Researcher: This site on Tpa8, a toxin from the scorpion Tityus pachyurus, mixes exposed hydrophobic side chains with charged groups and stretches of loop backbone. A binder has to cover the greasy parts while giving the polar ones something in place of water. Ours is an 84-residue minibinder.

The target sequence is: ESLKNGYPVIEGGGSPDYGESAECGSEDSNSADNFCNDICTNVGGKSGDCCLGSCFCFDLPDEQKTVEVMDRTKEYCEFVE

The starting binder is: QSPLLAHFDENDPAQRFAKKILQELAKNGKKAKKRRPGADVDKLIDLALEVFEEFLEFLGISKDTSKELVEVAKQYLEEELKNN

Predicted starting complex, target first:
């Protein structure tokens, strides 16, 4: 019902830091986005993309914990979708 | 590699991280342009620079150094997003 965008905290990832949730920046753009889409849908999101080196997810359920990031980072990742 | 990136001090971990963030901002911006060819490039650069400035502040980079790095970042993003 209540949905949010952000970097999900991944079990076993260890750190809640926004750049360490699910790294994705070293591969070609299509592979990184496909990887992030799988990560994001597995945690209840609608979709995901690689943004600033980590998987950024759209429409996550409210109960999914997300990394606290600066407001401009979230706005940017939503803009570049 | 663009010569603009040589302005970042590789011996400073904060500046190494800032350089990586700038490169990722350019990469994400190029992807957005490919997805939406009519995208407002000037707005994209402005927003990317706002993100970059917040990262410099978060990393504790001095105001004087940040001013220099923001000017470098603006030229870099213009080169990557307007000339490519």
């Amino acid at each position: 019902e209540s949905l949010k965008n952000g970097y999900p905290v991944i079990e076993g990832g260890g750190s809640p830091d926004y750049g360490e949730s699910a790294e994705c920046g070293s591969e070609d753009s299509n592979s990184a986005d496909n990887f992030c889409n799988d990560i994001c849908t597995n945690v209840g999101g609608k979709s995901g993309d690689c943004c600033l080196g980590s998987c950024f997810c759209f429409d996550l359920p409210d109960e999914q914990k997300t990394v606290e990031v600066m407001d401009r980072t979230k706005e940017y990742c939503e803009f570049v979708e | 590699q663009s010569p603009l990136l040589a302005h970042f001090d590789e011996n400073d971990p904060a500046q190494r991280f800032a350089k990586k963030i700038l490169q990722e901002l350019a990469k994400n911006g190029k992807k957005a342009k490919k997805r939406r060819p009519g995208a407002d490039v000037d707005k994209l650069i402005d927003l990317a620079l706002e993100v970059f400035e917040e990262f410099l502040e978060f990393l504790g980079i001095s105001k004087d150094t940040s001013k220099e790095l923001v000017e470098v970042a603006k030229q870099y993003l213009e080169e990557e997003l307007k000339n490519n």

How do they meet?

Modeller: Every structure and outcome here is computed, with nothing measured experimentally. The binder's helix 2 crosses toxin Leu52 and Tyr76, and its Lys31 and Arg35 reach an acidic patch formed by toxin Asp33 and Asp49. Helix 3 lies along toxin Met70, Arg72, Tyr76 and Phe79.

Researcher: What does Ile21Phe, in the binder's helix 2, do?

Modeller: It is predicted to be neutral. Isoleucine only grazes toxin Leu52, while the larger ring rests against it, but the added contact brings no clear advantage. The starting design remains the current lead.

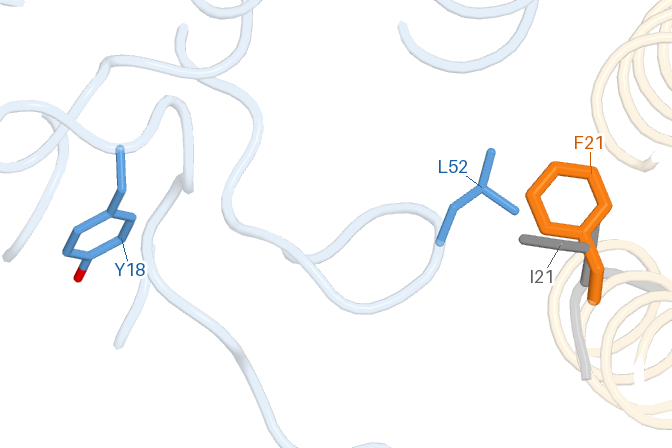
Ile21Phe near toxin Tyr18 and Leu52, with the old side chain gray, the new one orange and target residues blue. Each close-up shows one of several predicted models, with close polar atoms joined by dashes; the text follows the consensus of the predictions, so the two can differ.

Researcher: What about Glu24Phe, Lys27Arg and Asn28Asp in helix 2, with Phe58Leu in helix 3?

Modeller: This mutant is predicted to be beneficial and becomes the current lead. Phe24 extends the glutamate's contact with toxin Leu52 to Gly25 and Gly53, where the absence of side chains may let a ring lie close. Arg27 hydrogen-bonds to the backbone of toxin Glu27, which lysine hardly reaches. Asp28 keeps a bond to the toxin backbone at Leu52 but loses one at Cys50, and residue 58 has no lasting contact either way. The credit belongs to the set.

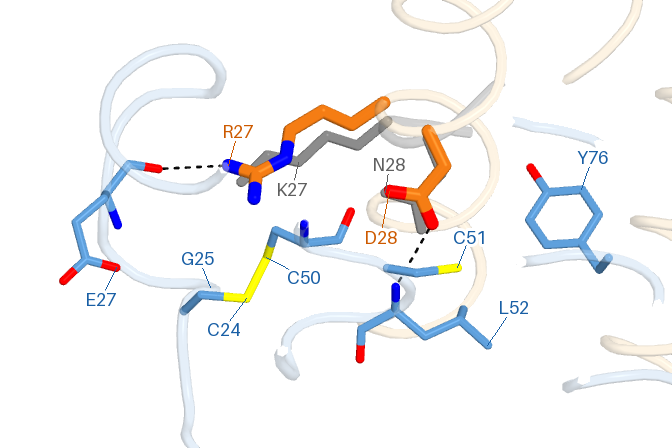
Asn28Asp and Lys27Arg with toxin Gly25, Glu27, Cys50, Cys51 and Leu52.

Researcher: And Phe24Tyr on that new lead?

Modeller: The prediction is neutral, so phenylalanine stays. Tyrosine covers the same toxin residues, Gly25, Leu52 and Gly53, suggesting that the hydroxyl adds little to the ring.

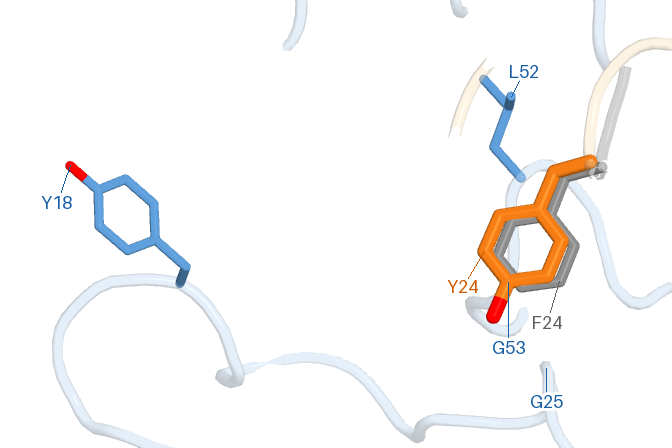
Phe24Tyr beside toxin Tyr18, Gly25, Leu52 and Gly53.

Researcher: How do Lys20Asn and Asp28Phe in helix 2 fare with Ala48Ser in helix 3?

Modeller: They are predicted to be deleterious. Phe28 adds contacts with toxin Cys77 and Val80 but cannot keep the hydrogen bond to the Leu52 backbone. Ser48 makes less contact with toxin Tyr76 than alanine does, and Asn20 loses a faint touch on toxin Asp17. Binder Phe24 and Leu25 also shed contacts, so the extra bulk may displace helix 2.

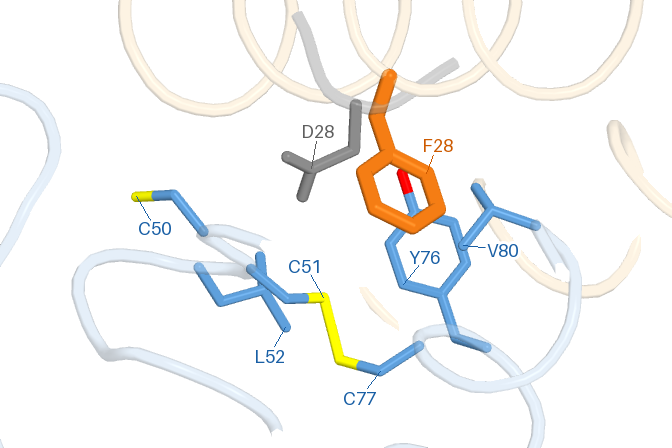
Asp28Phe among toxin Cys51, Leu52, Tyr76, Cys77 and Val80.

Researcher: What of Leu25Gly and Lys31Met in helix 2, plus Leu47Asn in helix 3?

Modeller: That combination is predicted to be strongly deleterious. Glycine removes the side chain lying against toxin Leu52 and Tyr76, and generally destabilizes helices. Met31 still touches toxin Asp33, but loses lysine's salt bridge to it and the bond to the Cys50 backbone. Asn47 keeps toxin Phe79 and loses Glu75. Any of these could contribute.

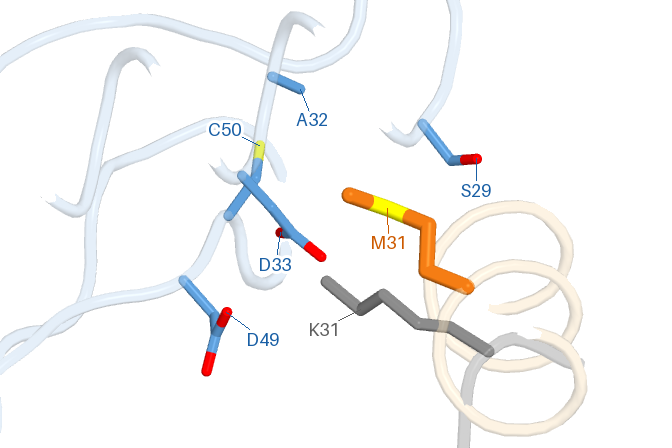
Lys31Met near toxin Ser29, Asp33, Asp49 and Cys50.

Researcher: And Leu44Phe alone, in helix 3?

Modeller: It is predicted to be deleterious. The ring keeps leucine's contacts with toxin Tyr76 and Phe79 and adds Val80. However, binder Ala32 loses Val80, and the backbone of binder Leu25 loses its hydrogen bond to Tyr76. Despite some new polar contacts elsewhere, the ring may crowd its neighbors.

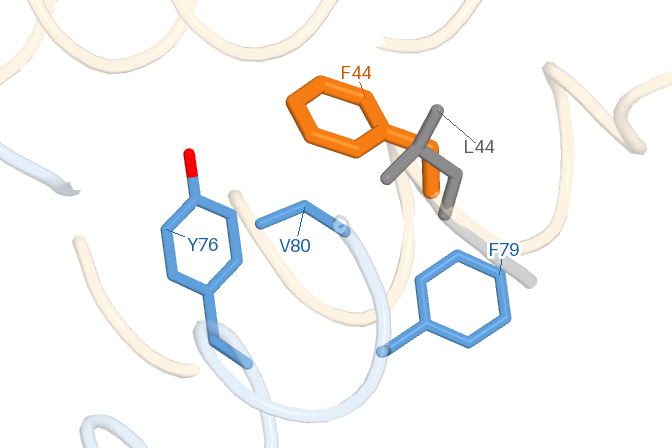
Leu44Phe with toxin Tyr76, Phe79 and Val80.

Researcher: What happens with Lys34Arg in helix 2 and Leu44Met and Glu54Asp in helix 3?

Modeller: Together they are predicted to be beneficial, and all three enter the current lead. Asp54 stays against toxin Met70 and forms a salt bridge with Arg72, which glutamate simply leans on. Flexible Met44 keeps toxin Phe79 and trades Tyr76 for Val80. Arg34 brushes toxin Ser29, where lysine has no stable partner. The salt bridge is a plausible contributor, though it isn't isolated.

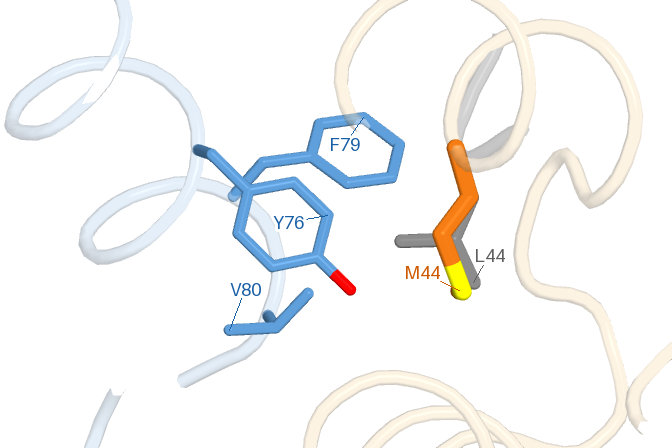
Leu44Met beside toxin Tyr76, Phe79 and Val80.

Researcher: How does Phe24Asn compare?

Modeller: This mutation is predicted to be deleterious. Asparagine retains toxin Leu52 but leaves Gly25 and Gly53, while binder Arg27 loses its backbone bond and Asp54 its salt bridge. With nothing else changed, a small polar side chain seems a poor substitute for the ring.

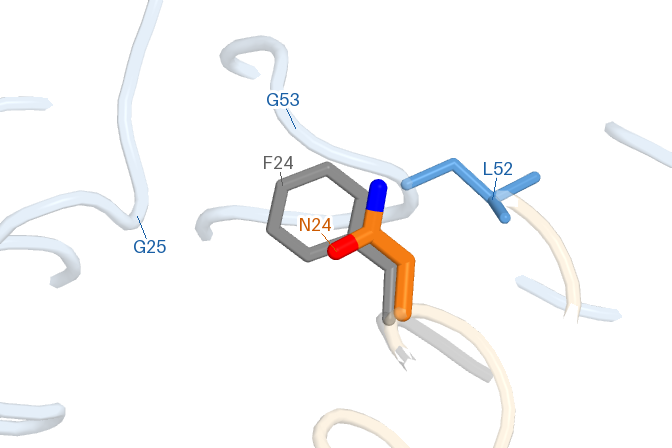
Phe24Asn near toxin Gly25, Leu52 and Gly53.

Researcher: Suppose helix 2 takes Phe24Leu and Arg35Tyr, and helix 3 takes Ala48Trp and Glu50Tyr?

Modeller: The mutant is predicted to be strongly deleterious. It cannot be placed reliably on the toxin, so its contacts are unknown. Tyrosines cannot reproduce Arg35's salt bridges to toxin Asp33 and Asp49, or Glu50's to toxin Arg72, and tryptophan may not fit where Ala48 meets toxin Tyr76.

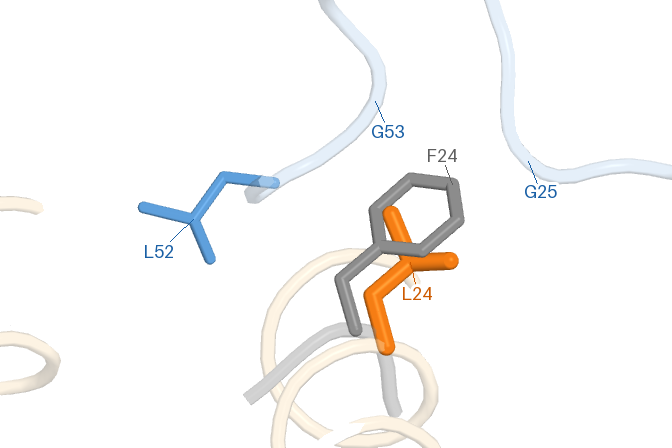
The site of Phe24Leu, with toxin Gly25, Leu52 and Gly53.

Researcher: What about Ala32Leu in helix 2, with Asp54Tyr and Phe55Trp in helix 3?

Modeller: The net effect is predicted to be neutral, leaving the current lead unchanged. Leu32 reaches toxin Phe79 as well as Val80, and Trp55 moves from toxin Met70 to Asp17 and Tyr18. Tyr54 keeps toxin Met70 but gives up the Arg72 salt bridge, and the binder backbone loses its bonds to toxin Tyr76. Gains and losses may cancel.

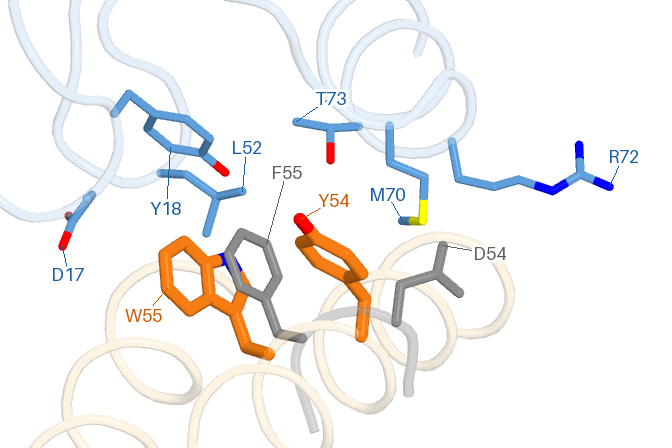
Phe55Trp and Asp54Tyr with toxin Asp17, Tyr18, Met70 and Arg72.

Researcher: And Leu25Asp and Asp54Ile, with Arg36Leu in the loop between those helices?

Modeller: These are predicted to be strongly deleterious. No trustworthy bound arrangement emerges, so I can only reason from the old contacts. Asp25 would put a charge against toxin Leu52 and Tyr76, where shedding water is probably costly. Leu36 cannot replace arginine's bonds to the toxin backbone at Phe79 and Glu81, nor can Ile54 pair with toxin Arg72.

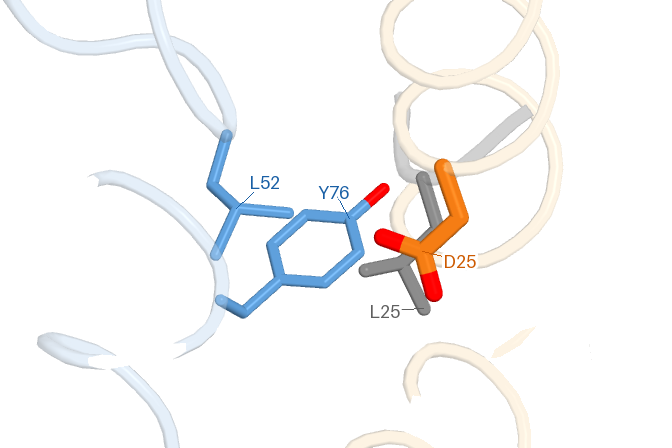
The site of Leu25Asp, with toxin Leu52 and Tyr76.

Researcher: What does Ile21Glu do?

Modeller: It is predicted to be beneficial and joins the current lead. Isoleucine by now rests on toxin Leu52, whereas glutamate hydrogen-bonds to toxin Tyr18. That bond may outweigh repulsion from toxin Asp17 nearby. Since phenylalanine is neutral here, the position seems to gain more from a polar partner than from extra hydrophobic surface.

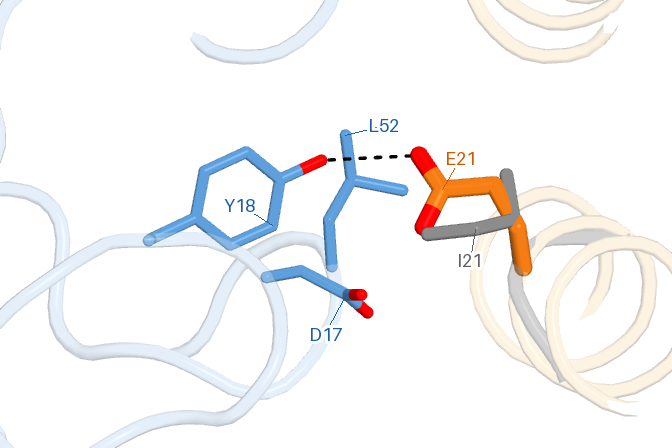
Ile21Glu near toxin Asp17, Tyr18 and Leu52.

Researcher: How about Asp40Trp in the loop, with Lys43Tyr and Ala48Met in helix 3?

Modeller: The trio is predicted to be strongly deleterious. Local contacts don't explain it: Trp40 touches toxin Phe79 more fully, Tyr43 keeps Phe79 and adds a bond to toxin Glu75, and Met48 still meets toxin Tyr76. Elsewhere, binder Gly29 loses its bond to Tyr76 and Arg35 its salt bridge to toxin Asp33, so added bulk may shift the interface.

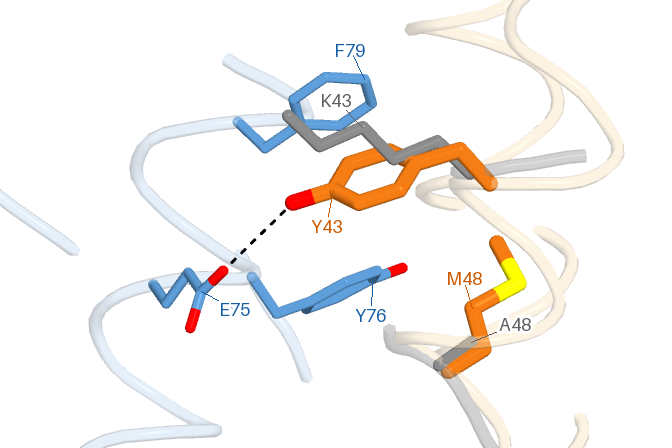
Lys43Tyr and Ala48Met beside toxin Glu75, Tyr76 and Phe79.

Researcher: And Arg27Thr by itself?

Modeller: That one mutation is predicted to be strongly deleterious. In the current lead, arginine hydrogen-bonds to the toxin backbone at Gly25 and Glu27, while threonine finds no lasting contact. Binder Phe24 also loses Gly25. Arginine's reach and multiple hydrogen-bond donors probably help secure this toxin loop.

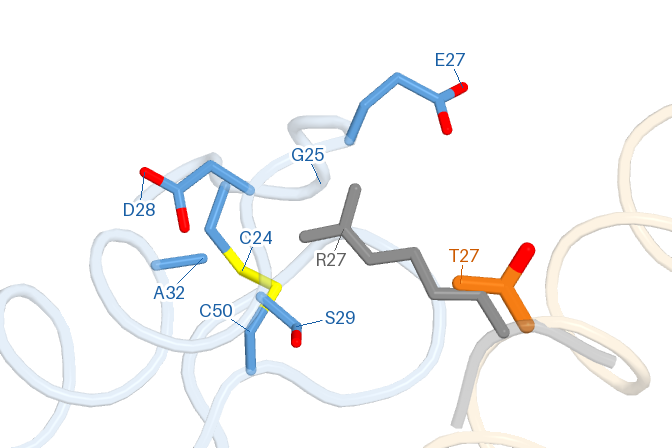
Arg27Thr with toxin Cys24, Gly25, Glu27 and Ser29.

Researcher: What if Leu25Ile, Arg27Tyr and Glu50Asp come together?

Modeller: They too are predicted to be strongly deleterious. Tyr27 bonds to the toxin backbone at Ser29 instead of Gly25 and Glu27. Ile25 keeps toxin Leu52 and its backbone bond to Tyr76, but its side chain no longer lies against that ring. Asp50 preserves the salt bridge to toxin Arg72. Losing arginine is a likely cause, given the threonine result, though isoleucine may contribute.

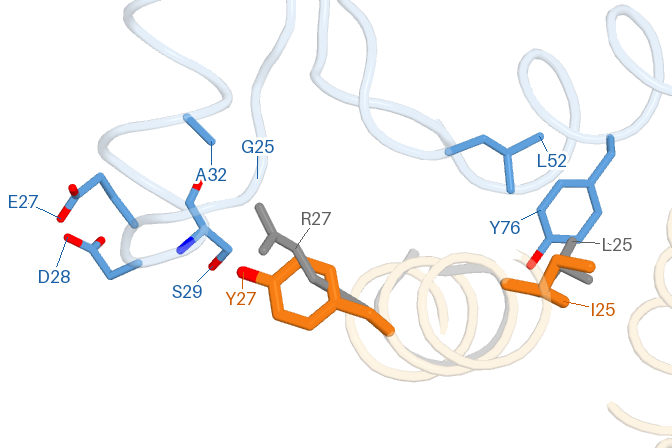
Arg27Tyr and Leu25Ile near toxin Gly25, Glu27, Ser29, Leu52 and Tyr76.

Researcher: And Phe24Tyr, Gly29Phe and Lys33Ile in helix 2, with Leu47Phe?

Modeller: This mutant is predicted to be strongly deleterious, and its placement is too uncertain to assign contacts. Tyr24 is tolerated alone, and Lys33 has no regular toxin partner. Gly29, however, sits close enough for its backbone to bond to toxin Tyr76, so a ring there may clash. Phe47 could also disturb leucine's fit against toxin Glu75 and Phe79.

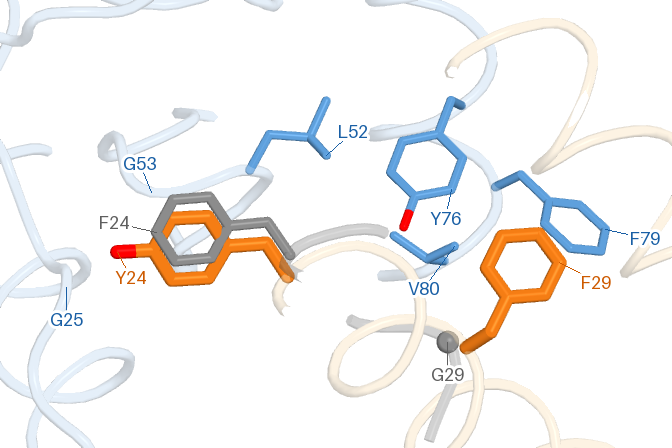
The sites of Phe24Tyr and Gly29Phe, with toxin Gly25, Leu52, Tyr76, Phe79 and Val80.

Researcher: What does Asp54Tyr do on its own?

Modeller: Alone, it is predicted to be deleterious. Contact with toxin Met70 persists, but the Arg72 salt bridge disappears, suggesting that the charge is useful. In the earlier neutral mutant, the accompanying mutations or the different background may mask that cost.

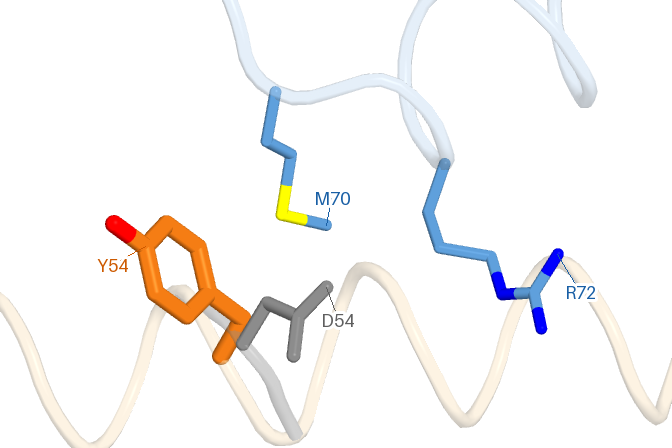
Asp54Tyr beside toxin Met70 and Arg72.

Researcher: How do Glu21Arg, Phe24Asp, Glu50Asp and Phe55Glu fare?

Modeller: They are predicted to be neutral and aren't carried forward. Arg21 replaces repulsion from toxin Asp17 with a salt bridge, keeps a bond to Tyr18 and adds one to the Leu52 backbone. Glu55 leaves toxin Asp17 and bonds to Tyr18. Against that, Asp24 loses both toxin glycines and sits near the like-charged Asp17, Asp50 loses the salt bridge to toxin Arg72, and binder Arg27 loses its backbone bonds. The new polar network may compensate for otherwise costly losses.

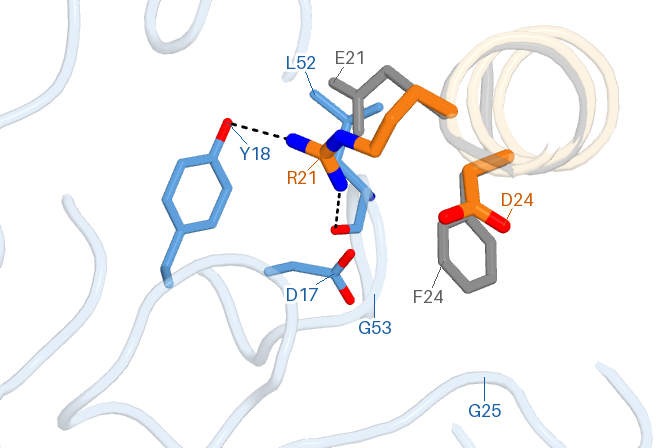
Glu21Arg and Phe24Asp with toxin Asp17, Tyr18, Gly25, Leu52 and Gly53.

Researcher: And Glu21Phe, Phe24Asn, Arg27Lys and Met44Leu?

Modeller: That set is predicted to be strongly deleterious. Phe21 exchanges the bond to toxin Tyr18 for contact with Leu52, and Asn24 only skims toxin Leu52 and Gly53. Lys27 bonds to the toxin backbone at Ser26 rather than Gly25 and Glu27, while Leu44 keeps toxin Phe79. The single mutants at 21, 24 and 27 suggest that several costs accumulate.

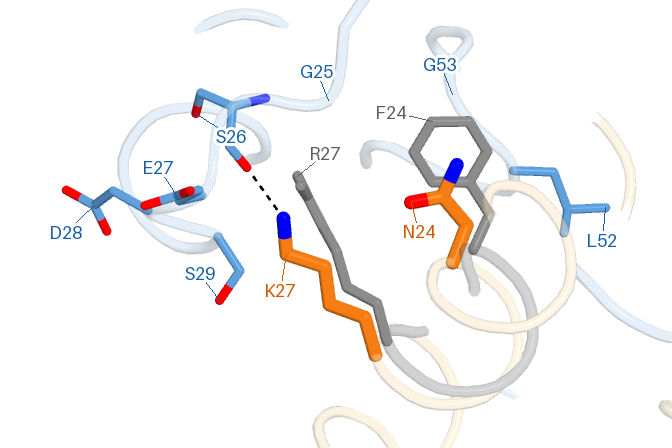
Arg27Lys and Phe24Asn near toxin Gly25, Ser26, Glu27, Leu52 and Gly53.

Researcher: Which design is best overall?

Modeller: It is the lead carrying Ile21Glu, Glu24Phe, Lys27Arg, Asn28Asp, Lys34Arg, Leu44Met, Glu54Asp and Phe58Leu. Its predicted binding is far better than the starting design's, and its interface is modelled with confidence.

Its sequence is: QSPLLAHFDENDPAQRFAKKELQFLARDGKKAKRRRPGADVDKMIDLALEVFEDFLELLGISKDTSKELVEVAKQYLEEELKNN

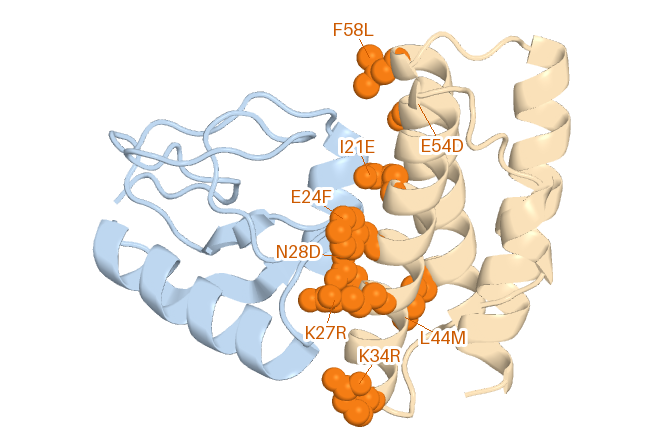
The final complex, with the toxin pale blue, the binder pale orange and side chains that differ from the start as orange spheres.

Researcher: So what does this target want from a binder?

Modeller: On helix 2, the predictions favor a hydrogen-bonding side chain at 21 for toxin Tyr18, an aromatic ring at 24 over toxin Gly25, Leu52 and Gly53, and arginine at 27 for the toxin's loop backbone. On helix 3, they favor aspartate at 54 facing toxin Arg72, and methionine or leucine rather than phenylalanine at 44. These positions have evidence from single mutations.

Combined mutants suggest, less firmly, keeping binder Leu25 against toxin Leu52 and Tyr76, small residues at 29 and 48 beside Tyr76, and Leu47 on toxin Phe79. They also support positive charges at 31 and 35 for the toxin's Asp33 and Asp49 patch. The predictions disfavor crowding Tyr76, putting glycine or a charge at 25, and removing polar partners without compensation. Touching more of the toxin does not by itself improve predicted binding.